Minibinder variants against an alphaproteobacterial cupin domain-containing protein

An aspartate stands out at this site, placing a negative charge beside a set of strands rich in valine, isoleucine and leucine. It belongs to the target, a cupin domain-containing protein from Alphaproteobacteria, which is paired here with a helical minibinder of 63 residues. Every structure, gain, loss and neutral effect described is computed rather than measured.

Target sequence: MTVAAKSEIQIDNDEVRVTEWRLPPGSATGHHTHGMDYVVVPMADGEMTIVAPDGTRSLAQLKTGRSYARKAGVQHDVRNESTAEIVFLEIELKA

Starting binder sequence: SKKEEERQFRRAIAFLIASAQVVPKPSEEAMKENAEDVFKTFFPLVDIDEAIKEAEKRKRENS

Here is the predicted structure of the unmutated complex.
Amino acid sequence: MTVAAKSEIQIDNDEVRVTEWRLPPGSATGHHTHGMDYVVVPMADGEMTIVAPDGTRSLAQLKTGRSYARKAGVQHDVRNESTAEIVFLEIELKA
Amino acid sequence: SKKEEERQFRRAIAFLIASAQVVPKPSEEAMKENAEDVFKTFFPLVDIDEAIKEAEKRKRENS
């Protein structure tokens, strides 16, 4: 049984939405499509498993303080198959 | 175009203000790399120094 990722909205205004994501070991976000351009801000070093819609898996290395940008339209399931909690902020840019 | 430049400027300012509220300060090298990457991807028409000035101005006006 997969444990669900935890989220908390920290800012939600006309311009941006900031969500904190916490993924305990063994958890997953579930498959989803990003409707907005967004920036990921890692809050701890870690390793995420990214599962594409066709089932293809890849690893993403999170480095505290090293943000990265992604355009709207990304589809994936983000899983924590490591032994440490994954924590990152997601800053979504509204139109 | 001027419309697209203004849109990117508005979005860059909103991003900078939100980031300042929630993101712990990274190292100076990481800050420069992060800002350059994000601006190159989402705000390529925006002068980052001008956006920072405007974001700081708005933060003072709202505090």

The binder's first helix lies along the hydrophobic strands and reaches that aspartate, target D37. Its second helix runs past target residues G65 to K71. Each design is made from, and compared with, the current lead, which at first is the starting sequence. Residues belong to the binder unless marked as the target's.

1. F15L and E33D come together. F15, in the first helix, rests on target V39, I91 and L93, while E33, in the second, only grazes target R66. The pair is predicted to be neutral, and the starting design remains the current lead. L15 reaches the same hydrophobic residues, and D33 has no lasting contact. An aliphatic side chain seems able to stand in for the ring at position 15.

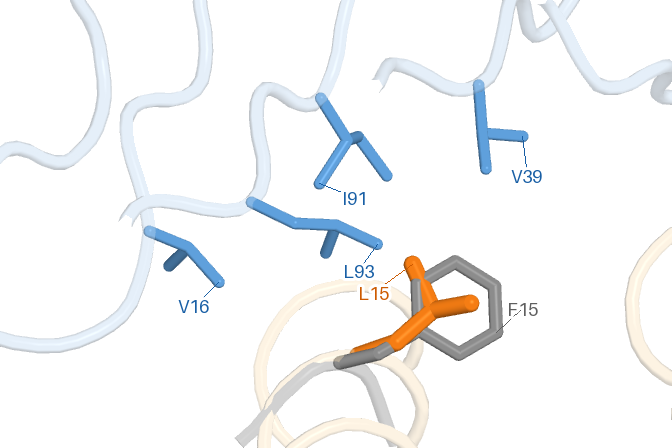
F15L beside target V16, V39, I91 and L93, with the old side chain in gray, the new one in orange and target residues in blue. In every panel, a dashed line is a polar contact in that particular model; the text counts only contacts that most of the models share.

2. N34K replaces a second-helix asparagine that hydrogen bonds to the backbone of target G65 and S67 and lies against target R66 and S67. The change is predicted to be tolerated, without a gain, and is not kept. K34 still touches target S67 but lacks the hydrogen bonds, which suggests that this version of the binder depends little on them.

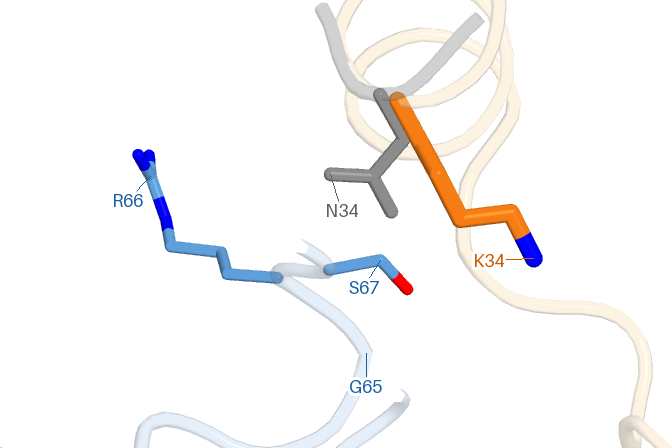
N34K with target G65, R66 and S67.

3. F42L alters a second-helix residue whose ring spreads across target D37, Y38, V39, A69, R70, K71 and L93. The design comes out ahead in the prediction and becomes the current lead. L42 touches only target D37 and A69, and F15 loses its contact with target L93. The smaller footprint does not explain the gain, though leucine may fit this spot with less strain.

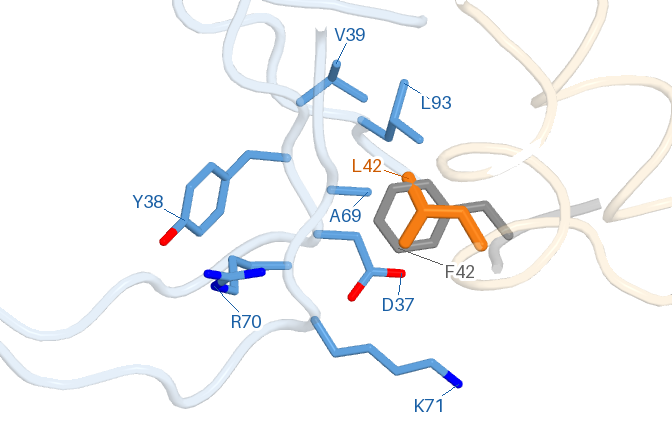
F42L among target D37, Y38, V39, A69, R70, K71 and L93.

4. V22P changes a valine at the end of the first helix that sits against target I11, V18 and L89. It is predicted to diminish binding and is dropped. P22 merely brushes target M43, and Q21 leaves target I11, while binder D37 picks up target Y68. Proline lacks a backbone amide hydrogen and may distort the helix end, besides giving up the valine's hydrophobic contacts.

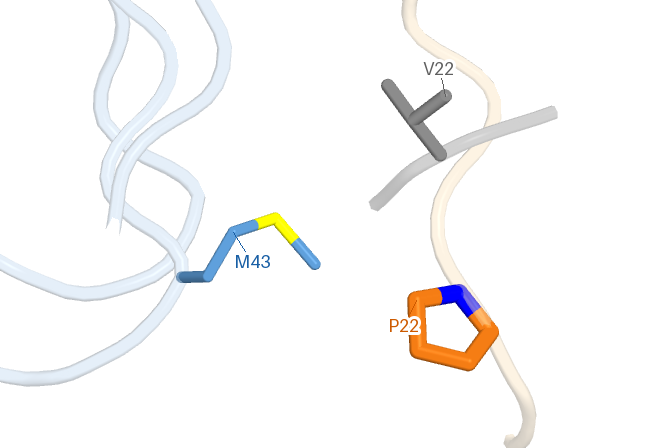
V22P near target M43, with the old binder laid onto the new pose.

5. T41K and F43Q flank L42. T41, in the second helix, contacts target A69, and F43, in the following loop, leans on target L93. The design underperforms severely in silico, so the current lead stands. The binder can no longer be placed reliably on the target. Swapping small or nonpolar contacts for long polar side chains is a plausible cause, but the two effects cannot be separated.

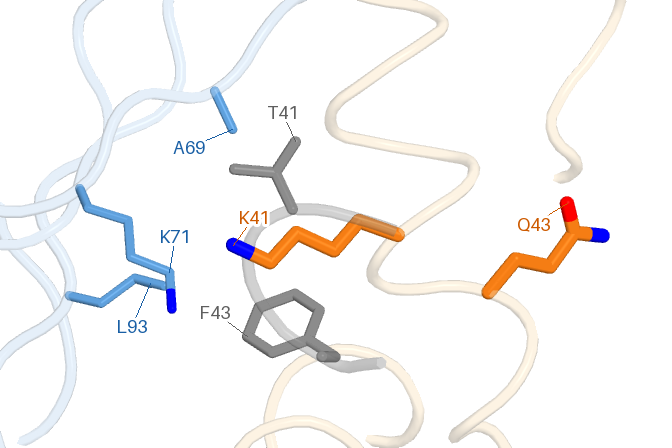
T41K and F43Q laid onto the earlier design's pose, with target A69, K71 and L93.

6. V38N is combined with F43W. V38, in the second helix, meets target V39 and A69, and F43 meets target L93. The combination is predicted to be deleterious and is not retained. N38 hydrogen bonds to target S67 and the backbone of target A69 but leaves target V39, while W43 stays on target L93. R10 also loses a hydrogen bond to the backbone of target A95. The cost could lie in burying a polar amide, in fitting the larger ring, or in both.

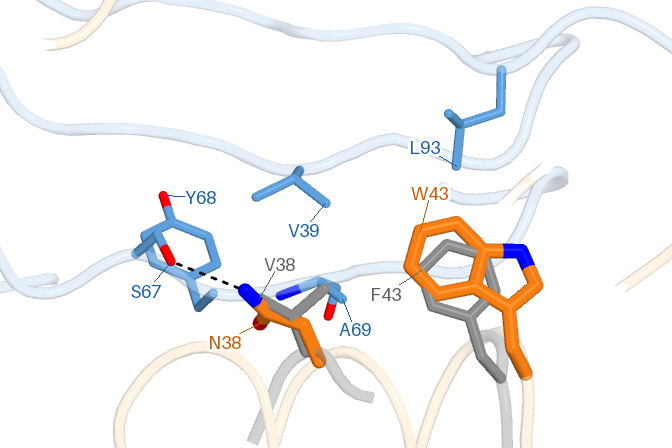
V38N and F43W with target V39, S67, Y68, A69 and L93.

7. R11V accompanies V38L. R11, in the first helix, forms a salt bridge with target D37, lies along target L93 and hydrogen bonds to the backbone of target K94. V38 touches target V39 and A69. The design comes out far behind in the prediction and is set aside. V11 reaches only target E15, L38 sits on target Y68 and A69, and both Q21 and V22 leave target I11. Losing the arginine's polar contacts is the likelier cause, although this pair alone cannot establish that.

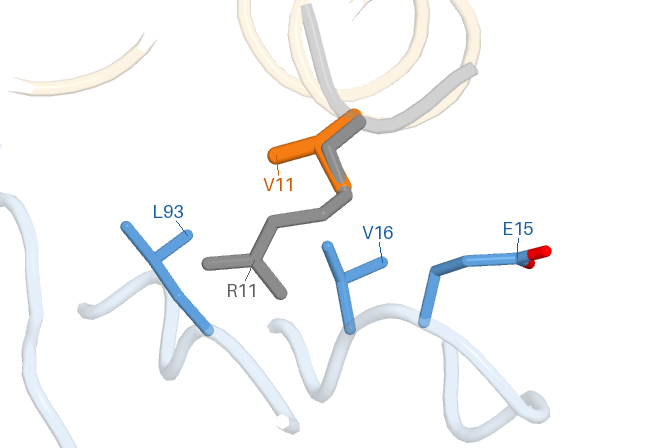
R11V with target E15, V16 and L93, the old binder laid onto the new pose.

8. A18L enlarges a first-helix alanine that lightly touches target I11, V16 and V18. The change is predicted to be highly damaging, and the current lead is unchanged. L18 presses on target V16, V18 and I91, but Q21 loses target I11, and V22 loses target I11 and V18. Leucine's branched shape may wedge the end of the helix away from the strands, so that a local contact comes at its neighbors' expense.

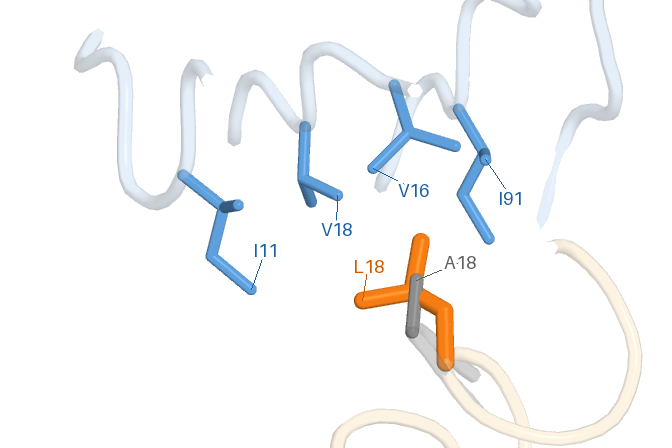
A18L with target I11, V16, V18 and I91.

9. A18E and F43L replace the alanine near target I11, V16 and V18 and the loop phenylalanine on target L93. Together they are predicted to diminish binding sharply, and neither is kept. No dependable arrangement of the complex emerges. A carboxylate would probably be costly to bury among these hydrophobic residues, though the smaller side chain at position 43 may contribute.

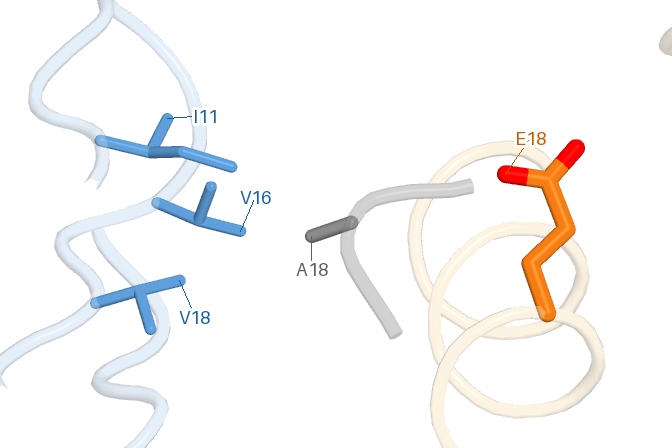
A18E laid onto the earlier design's pose, with target I11, V16 and V18.

10. A18S is paired with L42F, which restores the starting residue. A18 skims target I11, V16 and V18, and L42 contacts target D37 and A69. The design underperforms the current lead in silico and is discarded. S18 makes only faint contact, and F42 regains its broad footprint, while R11 loses target L93 and R10 its bond to target A95. Given design 3, the phenylalanine could account for the decline, leaving the serine's effect uncertain.

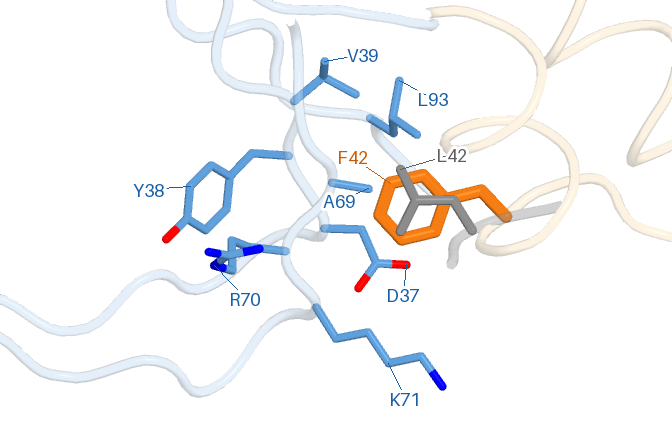
L42F among target D37, Y38, V39, A69, R70, K71 and L93.

11. N34I replaces the asparagine that, in the current lead, rests on target S67 and hydrogen bonds to its backbone. The change is predicted to be neutral, so N34 stays. I34 has only glancing contact with target G65 and S67, and R10 loses its bond to target A95. As with lysine, the polar contacts at position 34 appear dispensable in this background.

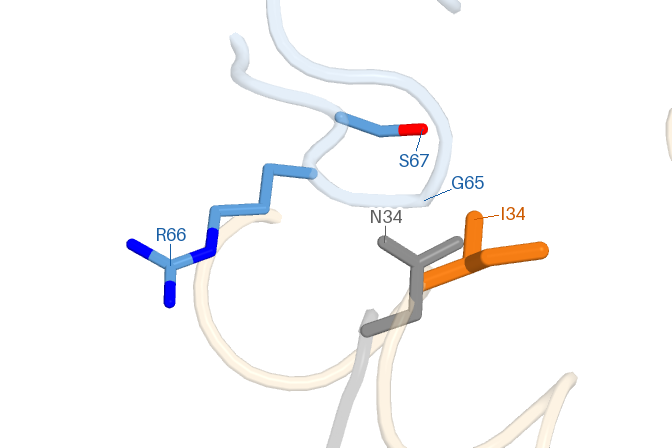
N34I with target G65, R66 and S67.

12. V38L is now made alone, at the valine touching target V39 and A69. It comes out level in the prediction and is not carried forward. L38 keeps those partners and adds target S67 and Y68, while T41 reaches target K71. There seems to be room for a slightly larger aliphatic residue, but no reward for it. This also points to R11V as the main liability in design 7.

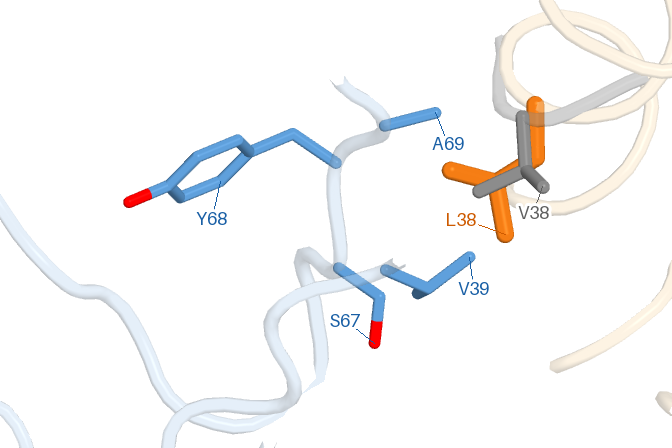
V38L with target V39, S67, Y68 and A69.

13. R11E reverses the charge of the residue that pairs with target D37 and contacts target L93 and K94. The change is predicted to be strongly deleterious and is rejected. The binder has no well-defined position on the target. Glutamate cannot donate the arginine's hydrogen bond to the target backbone, and it is probably repelled by target D37.

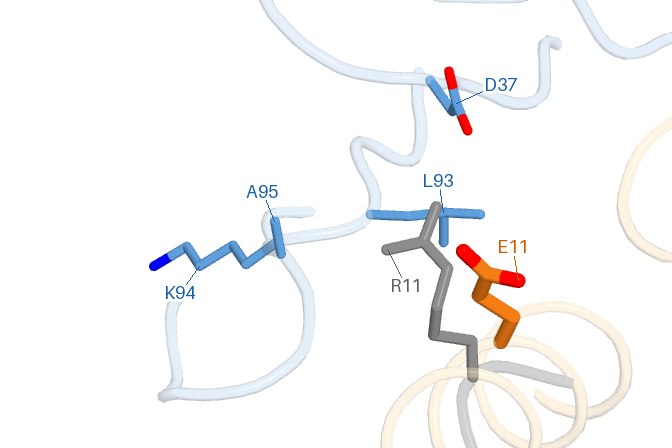
R11E with target D37, L93, K94 and A95.

14. S19L and K59L are made together. S19, in the first helix, scarcely reaches target I91, and K59, in the third, has no consistent target contact. The pair is predicted to boost binding, and both changes join L42 in the current lead. L19 settles on target V41, while L59 stays off the interface. A18 gains target I91 and N34 engages target G65 and S67 more closely, although bonds to target K94 and A95 and the contact of V22 with target I11 are lost. Added hydrophobic burial at position 19 is a plausible reason, but an indirect effect of L59 cannot be excluded.

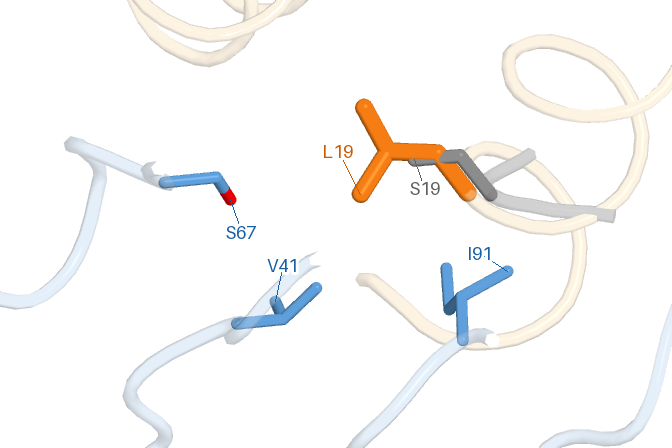
S19L with target V41, S67 and I91.

15. A14W and V38W put a tryptophan in each interface helix. A14 touches target E15, and V38 now lies against target V39, S67, Y68 and A69. The design falls far behind in the prediction and is not adopted. W14 remains on target E15, while W38 retains only target Y68 and A69. A18 loses target I91, and N34 loses target G65 and its main-chain bond to target S67. One or both rings are probably too bulky for the helices to sit as before.

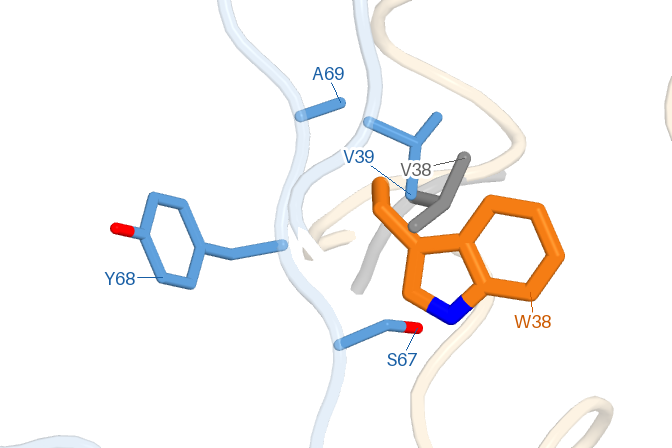
V38W with target V39, S67, Y68 and A69.

16. A18Q changes the alanine that now rests on target I91. The design outperforms the current lead in silico and takes its place. Q18 lies against target V16 and V18, while Q21 loses target I11. Glutamine is uncharged, unlike glutamate, and branches farther from the backbone than leucine, so it may cover the valines while turning its amide toward solvent. Those other residues were tried before L19 was present, so the background may matter too.

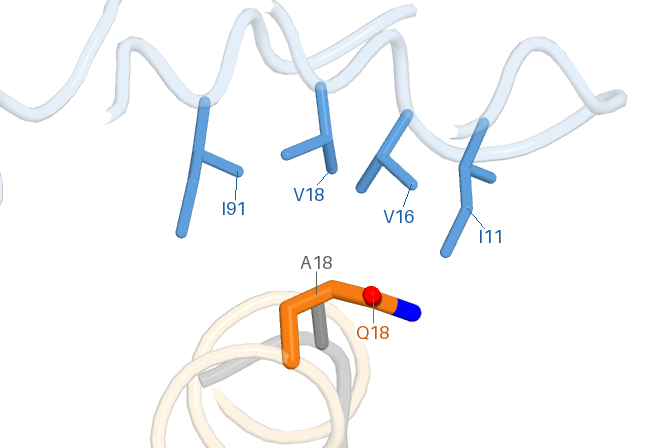
A18Q with target I11, V16, V18 and I91.

17. N34S shortens an asparagine that now touches target G65 and hydrogen bonds to both the backbone and side chain of target S67. The change is predicted to be very damaging, and N34 is retained. S34 still bonds to the backbone of target G65 and S67. However, binder E36 and D37 lose their salt bridges to target R66, which pairs with binder E33 instead, and V22 trades target L89 for target V41. Since lysine and isoleucine were tolerated earlier, the penalty may reflect a rearrangement peculiar to serine or a greater reliance on N34 in this lead.

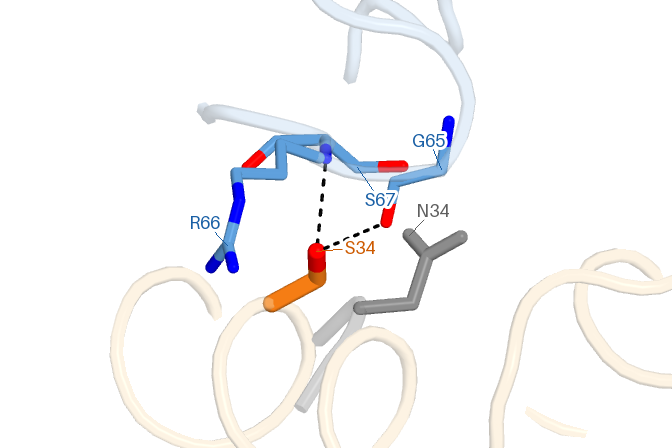
N34S with target G65, R66 and S67.

18. E33F puts a ring in place of a second-helix glutamate that only skirts target G65 and R66. It is predicted to be neutral, and the current lead holds. F33 lies against target R66 and hydrogen bonds to it through the binder's backbone, while N34 adds a bond to the backbone of target G65. These extra contacts may be too exposed to add much.

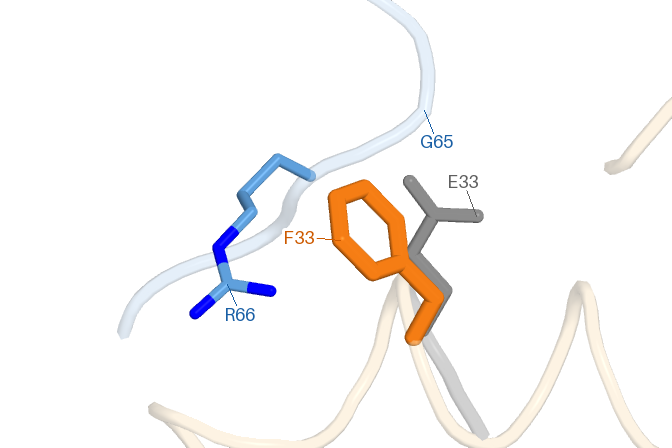
E33F with target G65 and R66.

19. R11I replaces the arginine that pairs with target D37, rests on target L93 and bonds to the backbone of target L93 and K94. The change is predicted to diminish binding and is left out. I11 touches target E15 and L93, and R10 forms a salt bridge with target E15, but A14 loses that residue and Q18 leaves target V16 and V18. As with valine, hydrophobic contact seems unable to replace the polar interactions that position the first helix.

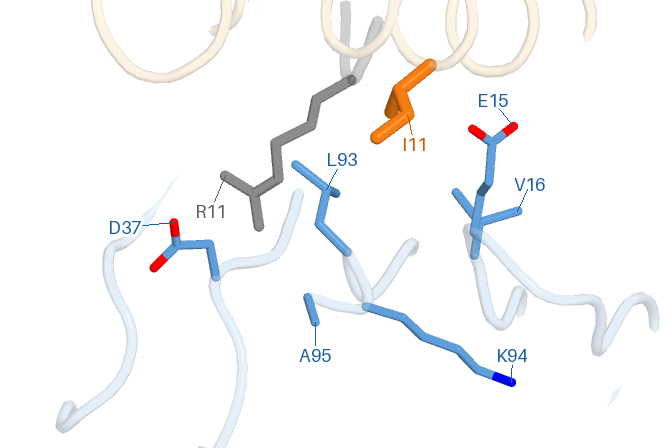
R11I with target E15, V16, D37, L93, K94 and A95.

The best design overall is design 16, which carries A18Q, S19L, F42L and K59L. It comes out far ahead of the starting design in the prediction, and its interface is modelled with confidence.

Final binder sequence: SKKEEERQFRRAIAFLIQLAQVVPKPSEEAMKENAEDVFKTLFPLVDIDEAIKEAEKRLRENS

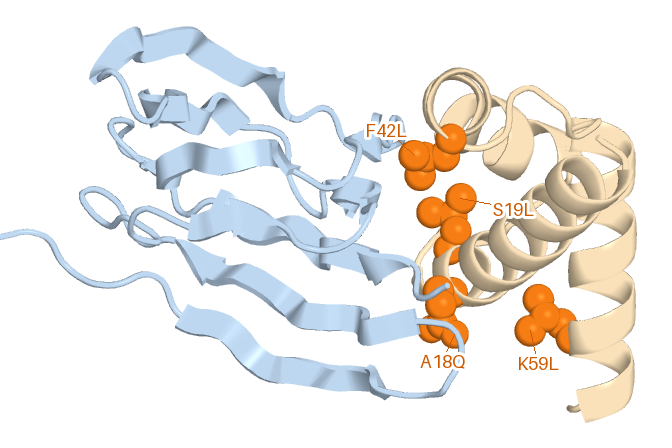
The whole final complex, with the target in pale blue, the binder in pale orange and the side chains that differ from the start as orange spheres.

The predictions favor a binder that meets target D37 with a positive charge and covers the adjoining strands with well-fitted, mostly hydrophobic side chains. Arginine at position 11 is the clearest preference, since every design replacing it falls behind. Along the first helix, F15 covers target V39 and I91, with leucine apparently acceptable there. Q18 covers target V16 and V18, L19 covers target V41, and V22 covers target M43 and L89. The benefit of L19 is seen only together with L59.

On the second helix, the predictions favor moderate size: valine or leucine at position 38, and leucine over phenylalanine at 42, with T41 on target A69 and the loop residue F43 on target L93. In the best design, N34 hydrogen bonds to target S67, and binder E36 and D37 pair with target R66. Position 33 is permissive.

The changes to avoid, by these predictions, are an acidic or aliphatic residue at position 11, leucine at 18, proline at 22 and serine at 34. Glutamate at 18, tryptophan at 14 or 38, asparagine at 38, lysine at 41 and replacements of F43 are also suspect, though each is seen only alongside another change. Throughout, a side chain's fit with the rest of the interface is a better guide than the breadth of its own contacts.